Side-chain replacements in a minibinder against an ASCH domain-containing protein

The target is an ASCH domain-containing protein from Bacteroidales. Its site combines a largely hydrophobic helical surface, edged with charged residues, with loops and strands that offer backbone hydrogen bonds.

Target sequence: MMEIKHRIQFGCDTDELADKVLSGEKTATSSLYDYSLMNQEEIKVNECASILDSQGKEKCIVKIERIEIVDFQDITEEFAVNEGDGCLDNWIKIHTEYYSSLLEKIDKKLTGRTKLVCEWFSVVSSNN

Starting binder, 81 residues: NNPPEPLTPEEREFFEEFLRGIRRVYERLVARGELSPDKQAELAALLDALERVIRSGRDKNEAKRLLRRALAVIGAPFLPL

This is the structural model for those sequences.
Amino acid sequence: MMEIKHRIQFGCDTDELADKVLSGEKTATSSLYDYSLMNQEEIKVNECASILDSQGKEKCIVKIERIEIVDFQDITEEFAVNEGDGCLDNWIKIHTEYYSSLLEKIDKKLTGRTKLVCEWFSVVSSNN
Amino acid sequence: NNPPEPLTPEEREFFEEFLRGIRRVYERLVARGELSPDKQAELAALLDALERVIRSGRDKNEAKRLLRRALAVIGAPFLPL
């Protein structure tokens, strides 16, 4: 029996990204490192999380396999594919727009050295 | 019944940087008339409370909670992709 300790909801295209996790197309996620410091519960390797749709309903359960802190400029083609974005150019376009808009709300700018938390995961349970 | 966890000096500086950034954005939005009266009042109260909790340094989890609420009011509940 696995314990579900965390809830993950994606910040945009919420239902599309949750569906990609369920299908196995998306096996990784990224978030701003500065914002991970605000989490009350730190996500750790081997812990399970519910992936939520836009209504907050559980779409599937994933197990966290790997966590790394990576500079924005160092994101690889492989990671961009694992995130479900198809290629690095598309990943860069989406994440530049998204992270810049969030950072602007706290008077900050996205740079190549902005730190991200990258988390890799696999589906361990799904709703039919 | 669990005692609150205090901020380290490094954590205090981190939260102070966030507070300064949000206050600058808040002042810009107010000056432009881009905040509804209800959001303006709510955000002002949250930022004042956050400043007090940071200054006391005695309750890291309350500082985290207040910061997350303030970010939600300005439409930036920073979530992953």
């Amino acid at each position: 029996m696995m314990e579900i300790k965390h809830r993950i909801q994606f910040g945009c295209d919420t239902d599309e990204l949750a569906d990609k996790v369920l299908s196995g197309e998306k096996t990784a996620t990224s978030s701003l490192y500065d914002y991970s410091l605000m989490n009350q519960e730190e996500i750790k390797v081997n812990e399970c999380a519910s992936i939520l749709d836009s209504q907050g309903k559980e779409k599937c359960i994933v197990k966290i396999e790997r966590i790394e802190i990576v500079d924005f400029q160092d994101i690889t083609e492989e990671f961009a594919v694992n995130e479900g974005d198809g290629c690095l150019d598309n990943w860069i376009k989406i994440h530049t727009e998204y992270y810049s808009s969030l950072l602007e709300k706290i008077d900050k700018k996205l740079t190549g050295r902005t730190k991200l938390v990258c988390e890799w995961f696999s589906v361990v349970s799904s709703n039919n | 019944n669990n005692p609150p966890e205090p901020l380290t000096p490094e954590e205090r500086e981190f939260f102070e940087e966030f507070l300064r950034g949000i206050r600058r954005v808040y002042e810009r939005l107010v000056a432009r008339g881009e905040l509804s009266p209800d959001k303006q009042a709510e955000l002002a109260a949250l930022l004042d409370a956050l400043e007090r909790v940071i200054r006391s340094g005695r309750d890291k989890n309350e500082a985290k909670r207040l910061l997350r609420r303030a970010l939600a009011v300005i439409g930036a509940p920073f979530l992953p992709l």

All structures and binding effects here are computed, not measured in a laboratory.

The binder's first and third helices lie against target Met38, Ile106 and their neighbours, while its C-terminal tail reaches target Gly11 and Tyr98. Each mutant is made from, and compared with, the incumbent, meaning the best design so far.

What is the expected affinity change for the mutant combining E17M and F78N?

Prediction: None to speak of. In the first helix, Met17 gives up a salt bridge to target Lys108. In the tail, Asn78 keeps target Tyr35 but loses Leu32 and Leu102. These losses do not explain the unchanged result, and the starting design remains the incumbent.

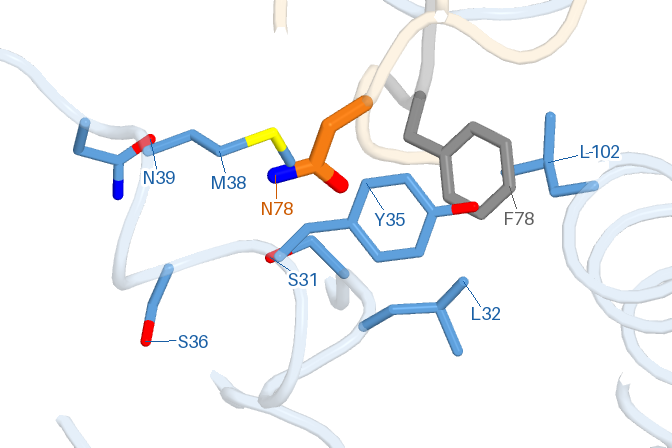
F78N, with the old side chain gray, the new one orange, and target residues including Leu32, Tyr35 and Leu102 blue. The close-ups each come from a single predicted structure, whose polar contacts are dashed; some don't hold up in repeat predictions, and the text doesn't count them.

If F78S were made, would binding suffer?

Prediction: Yes, it would. Binder Phe78 spans target Leu32, Tyr35 and Leu102, whereas small, polar serine reaches only Tyr35. Lost hydrophobic packing may be responsible, although a similar loss is tolerated in the E17M and F78N pair.

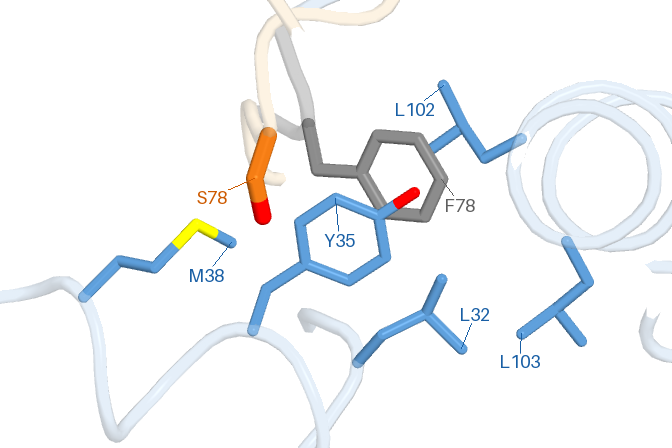
F78S beside target Leu32, Tyr35 and Leu102.

True or false: compared with the incumbent, L79N changes binding very little.

Prediction: False; binding deteriorates. This tail position keeps target Gly11 and Tyr98 but trades packing against Phe10 for a hydrogen bond to the Gln9 backbone. In this setting, the trade appears unfavorable.

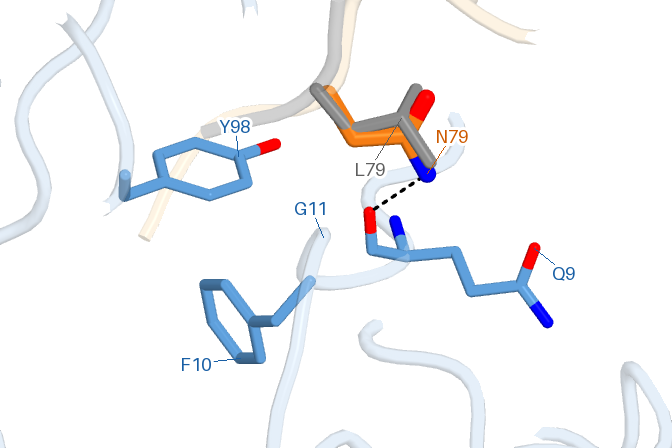
L79N with target Gln9, Phe10, Gly11 and Tyr98.

Would L71Y make a stronger or weaker binder?

Prediction: Weaker. Leu71, in the binder's third helix, rests on target Met38. Tyrosine adds target Tyr35 and Ile106, but binder Ile22 loses Ile106, suggesting that the ring disturbs neighbouring packing.

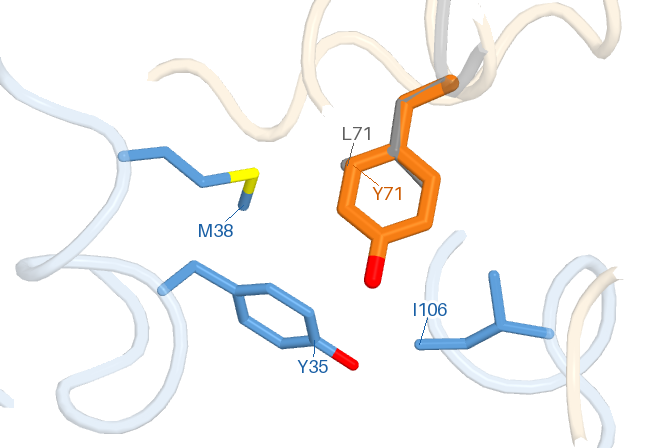
L71Y among target Tyr35, Met38 and Ile106.

What affinity change is expected from A76K?

Prediction: A decrease. Ala76, in the binder's tail, sits against target Lys105, which the new lysine only grazes. Its length, and perhaps repulsion between like charges, may spoil the fit.

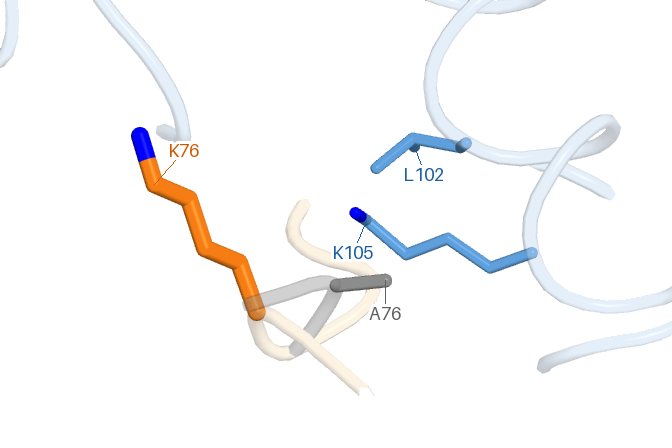
A76K near target Leu102 and Lys105.

If A76M were made, would binding suffer?

Prediction: Yes, severely. Methionine also loses most of alanine's contact with target Lys105. Because it is uncharged, size is the likelier problem common to both replacements.

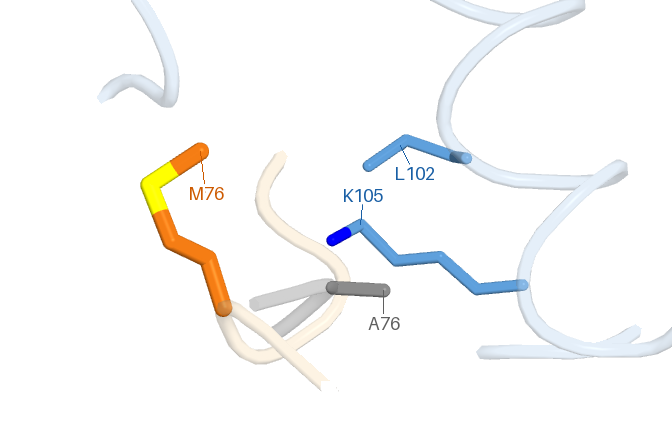
A76M near target Leu102 and Lys105.

True or false: P80Y makes little difference to binding.

Prediction: False; binding deteriorates sharply. Binder Pro80 shares a backbone hydrogen bond with target Gly11. The mutant cannot be placed reliably, so its contacts are unknown, but proline's rigid ring may help hold the tail in shape.

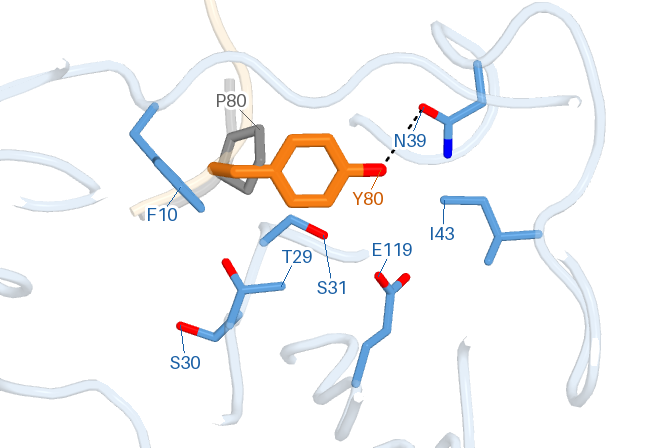
P80Y with target residues including Phe10, Thr29 and Ser30.

Would you call the F14M mutant a stronger or weaker binder?

Prediction: Neither; it is comparable to the incumbent. In the first helix, methionine retains phenylalanine's contact with target Leu37 but not Asp34, which suggests that packing against Asp34 is dispensable.

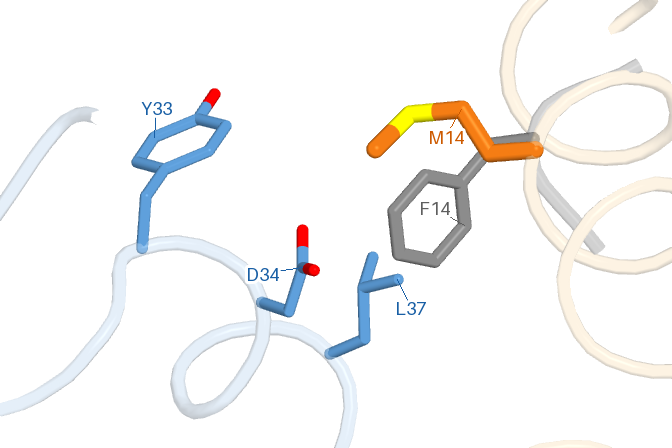
F14M beside target Tyr33, Asp34 and Leu37.

What is the expected affinity change for F78I?

Prediction: A decrease. Isoleucine holds target Tyr35 and adds Met38, but loses Leu32 and Leu102. Hydrophobicity alone apparently cannot substitute for phenylalanine's shape and reach.

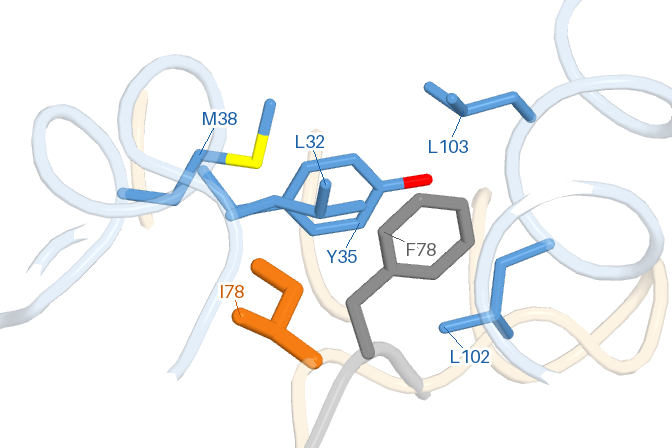
F78I among target Leu32, Tyr35, Met38 and Leu102.

If I74L were made, would binding suffer?

Prediction: No, it would improve, and this mutant becomes the incumbent. Ile74, in the binder's third helix, lies against target Lys105 and hydrogen-bonds to it through its backbone. Leucine makes only glancing contact, so the contacts leave the gain unexplained.

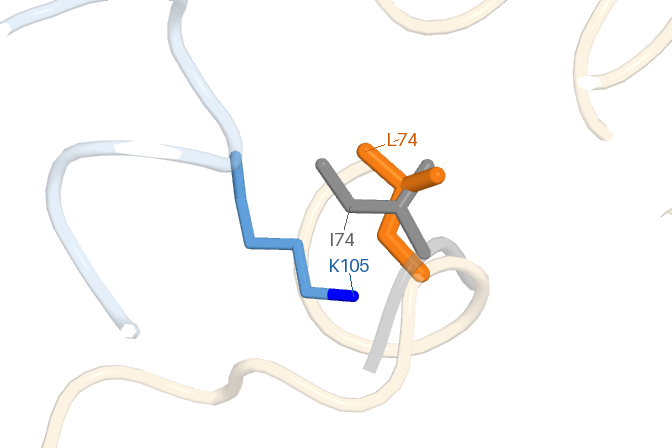
I74L next to target Lys105.

True or false: compared with the incumbent, R20A changes binding very little.

Prediction: True. Neither arginine nor alanine at this first-helix position keeps a lasting contact with the target. The replacement is not retained.

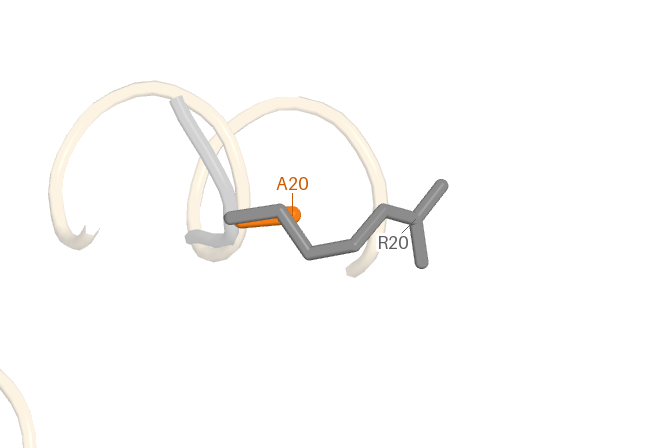
R20A, with no target residue close enough to be drawn.

Would L71W give a stronger or weaker binder?

Prediction: Much weaker. In the incumbent, Leu71 meets target Tyr35 and Met38. Tryptophan shifts to target Leu102 and Ile106, and binder Phe78 loses its hold on Leu102. As with tyrosine, a large ring seems to displace a neighbour.

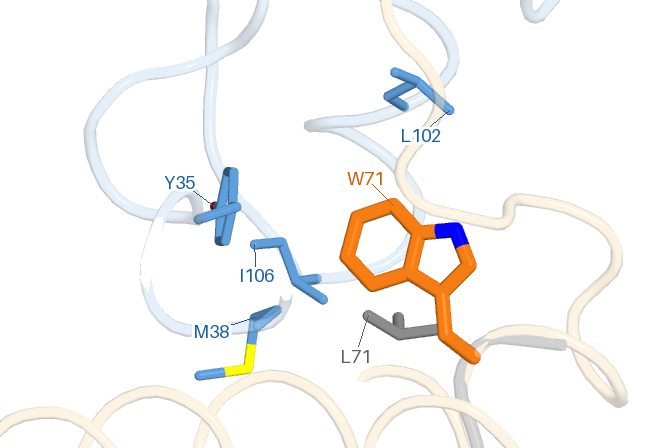
L71W among target Tyr35, Met38, Leu102 and Ile106.

What affinity change is expected from E17K together with F78L?

Prediction: A large decrease. Binder Lys17 reverses the charge and loses the salt bridge to target Lys108. Binder Leu78 keeps target Tyr35 but exchanges Leu32 and Leu102 for Met38. Either replacement could contribute, and their effects cannot be separated.

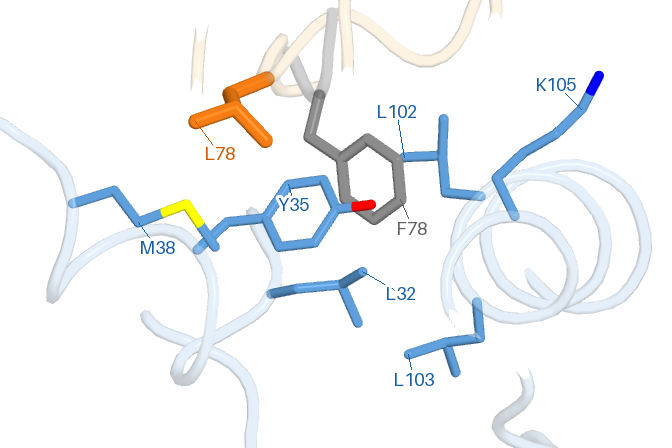
F78L among target Leu32, Tyr35, Met38 and Leu102.

If F18N and L79D were made together, would binding suffer?

Prediction: No, it would hold steady. In the first helix, Asn18 leaves target Asp34, Met38 and Ile106 to hydrogen-bond with Tyr35. Binder Asp79 loses target Phe10 but keeps Gly11 and Tyr98. Repacking may compensate, as binder Phe14 picks up target Tyr35 and Met38. Neither replacement is kept.

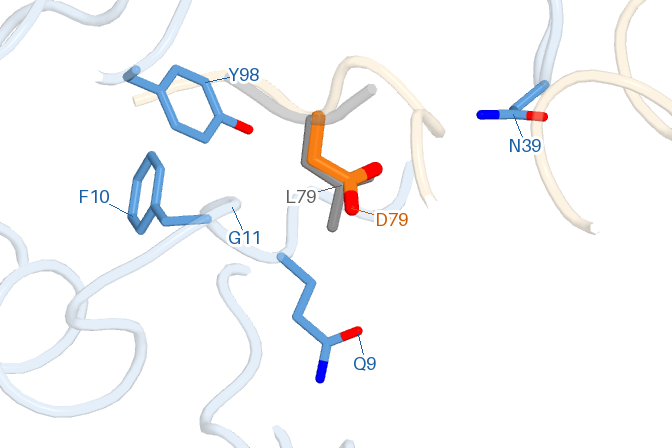
L79D with target Gln9, Phe10, Gly11 and Tyr98.

True or false: F18V changes binding very little.

Prediction: False; binding improves, and F18V joins I74L in the incumbent. Valine gives up target Asp34 but keeps Met38 and Ile106, while binder Phe14 also reaches Met38. A smaller hydrophobic residue may let the helix settle more comfortably.

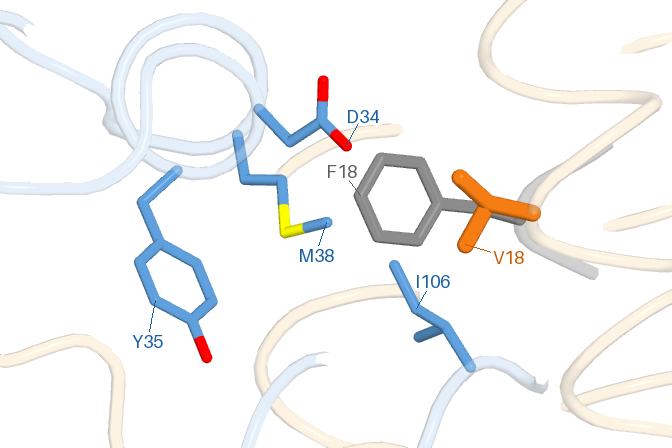
F18V beside target Asp34, Tyr35, Met38 and Ile106.

If L79N were made in this incumbent, would the binder be stronger or weaker?

Prediction: Stronger, and the replacement is carried forward. Binder Asn79 again loses target Phe10 and hydrogen-bonds to the Gln9 backbone, but now also nestles against Gln9, while binder Leu71 gains target Tyr35 and Lys105. The earlier L79N mutant lacks I74L and F18V, so one or both may seat the binder in a way that suits asparagine.

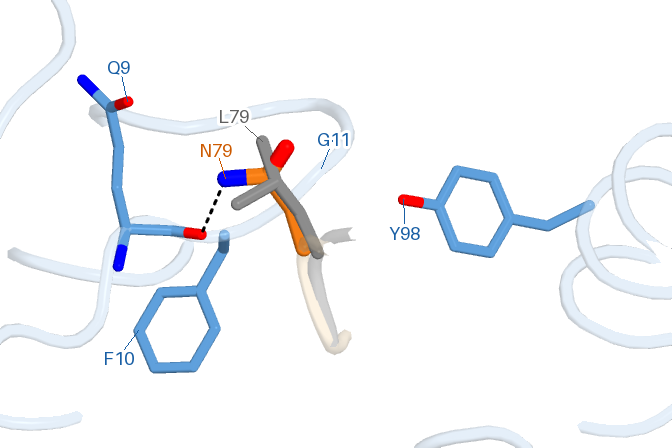
L79N beside target Gln9, Phe10, Gly11 and Tyr98.

What is the expected affinity change for F14W?

Prediction: None to speak of, so the incumbent stands. Tryptophan keeps target Asp34 and Leu37, adding a hydrogen bond to Asp34 and contact with Met38. Like methionine, it suggests that various sizeable hydrophobic residues serve here.

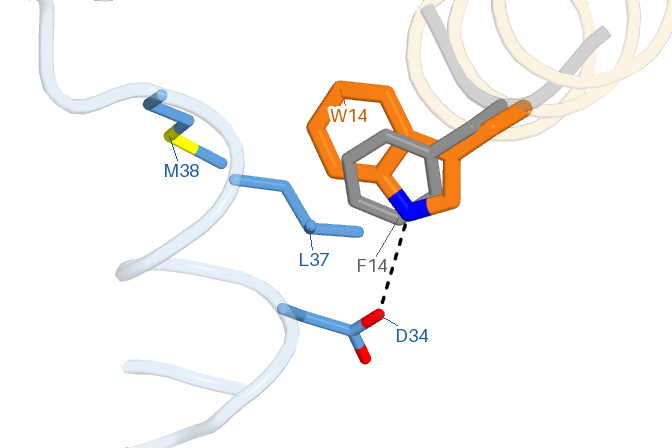
F14W with target Asp34, Leu37 and Met38.

If N61A were made, would binding suffer?

Prediction: No, it would hold steady, leaving the incumbent unchanged. This third-helix position hydrogen-bonds to target Gln40 through its backbone, which alanine also does.

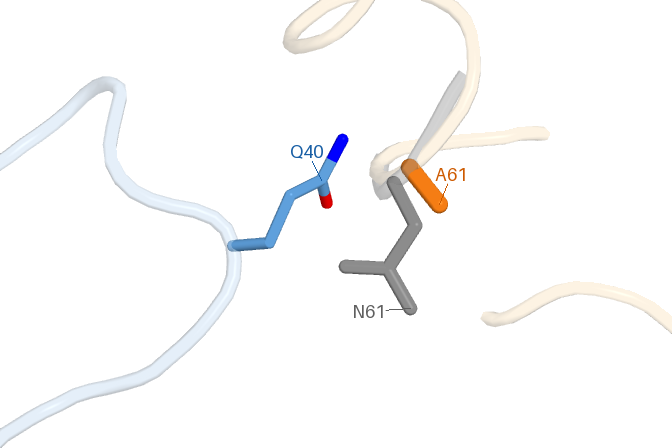
N61A next to target Gln40.

True or false: L7M and P77T together change binding very little.

Prediction: False; binding improves, and both are kept. Binder position 7, in a loop, has no lasting target contact before or after. In the tail, Pro77 only brushes target Tyr35, Tyr98 and Leu102, whereas threonine settles against Tyr98. Binder Leu74 also gains target Lys105, and binder Pro80 gains target Ile8. The tail may fit better, but neither replacement is tested alone.

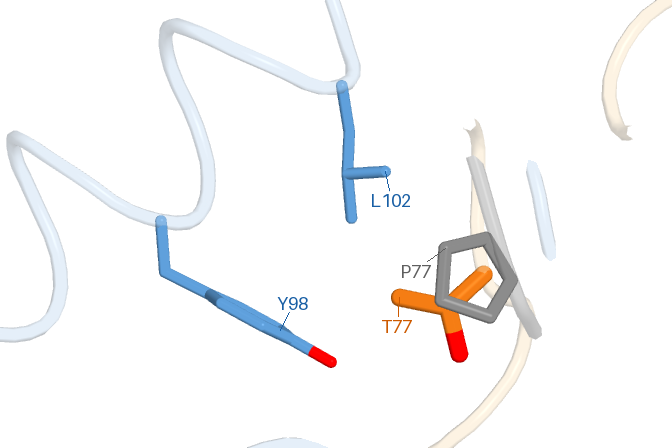
P77T near target Tyr98 and Leu102.

The best design overall carries L7M, F18V, I74L, P77T and L79N. It is predicted to bind far better than the start, and its interface is modelled with confidence.

Final sequence: NNPPEPMTPEEREFFEEVLRGIRRVYERLVARGELSPDKQAELAALLDALERVIRSGRDKNEAKRLLRRALAVLGATFNPL

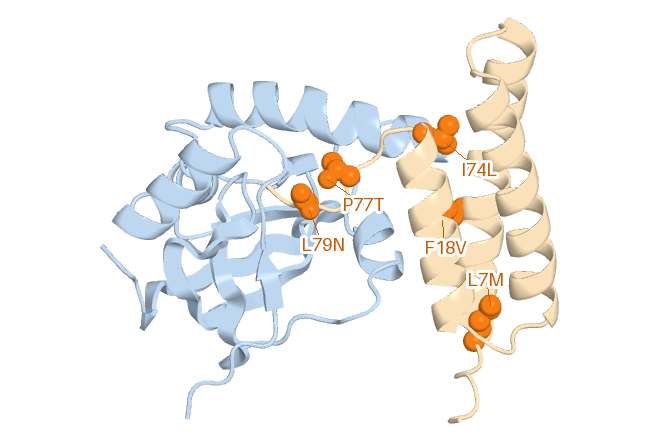
The final complex, with the target pale blue, the binder pale orange and side chains that differ from the start as orange spheres.

The predictions favor a binder that covers target Tyr35, Met38, Lys105 and Ile106 with modest aliphatic side chains: valine at binder position 18, leucine at 71 and 74, and alanine at 76. Binder position 14 accepts several larger hydrophobic residues, while phenylalanine at 78 outperforms both single replacements tried. At the rim, binder Glu17 pairs with target Lys108, and binder Arg24 and Arg28 with target Asp107, although no mutant isolates these salt bridges.

In the binder's tail, the predictions favor Pro80, whose backbone bonds to target Gly11, and Thr77, at least alongside Met7. Binder Asn79 helps only once I74L and F18V are present, and binder Leu81, never varied, supplies backbone bonds to target Lys26, Thr29 and Ser30. The changes to avoid are aromatic rings at 71, long side chains at 76, serine or isoleucine at 78, tyrosine at 80, and E17K combined with F78L.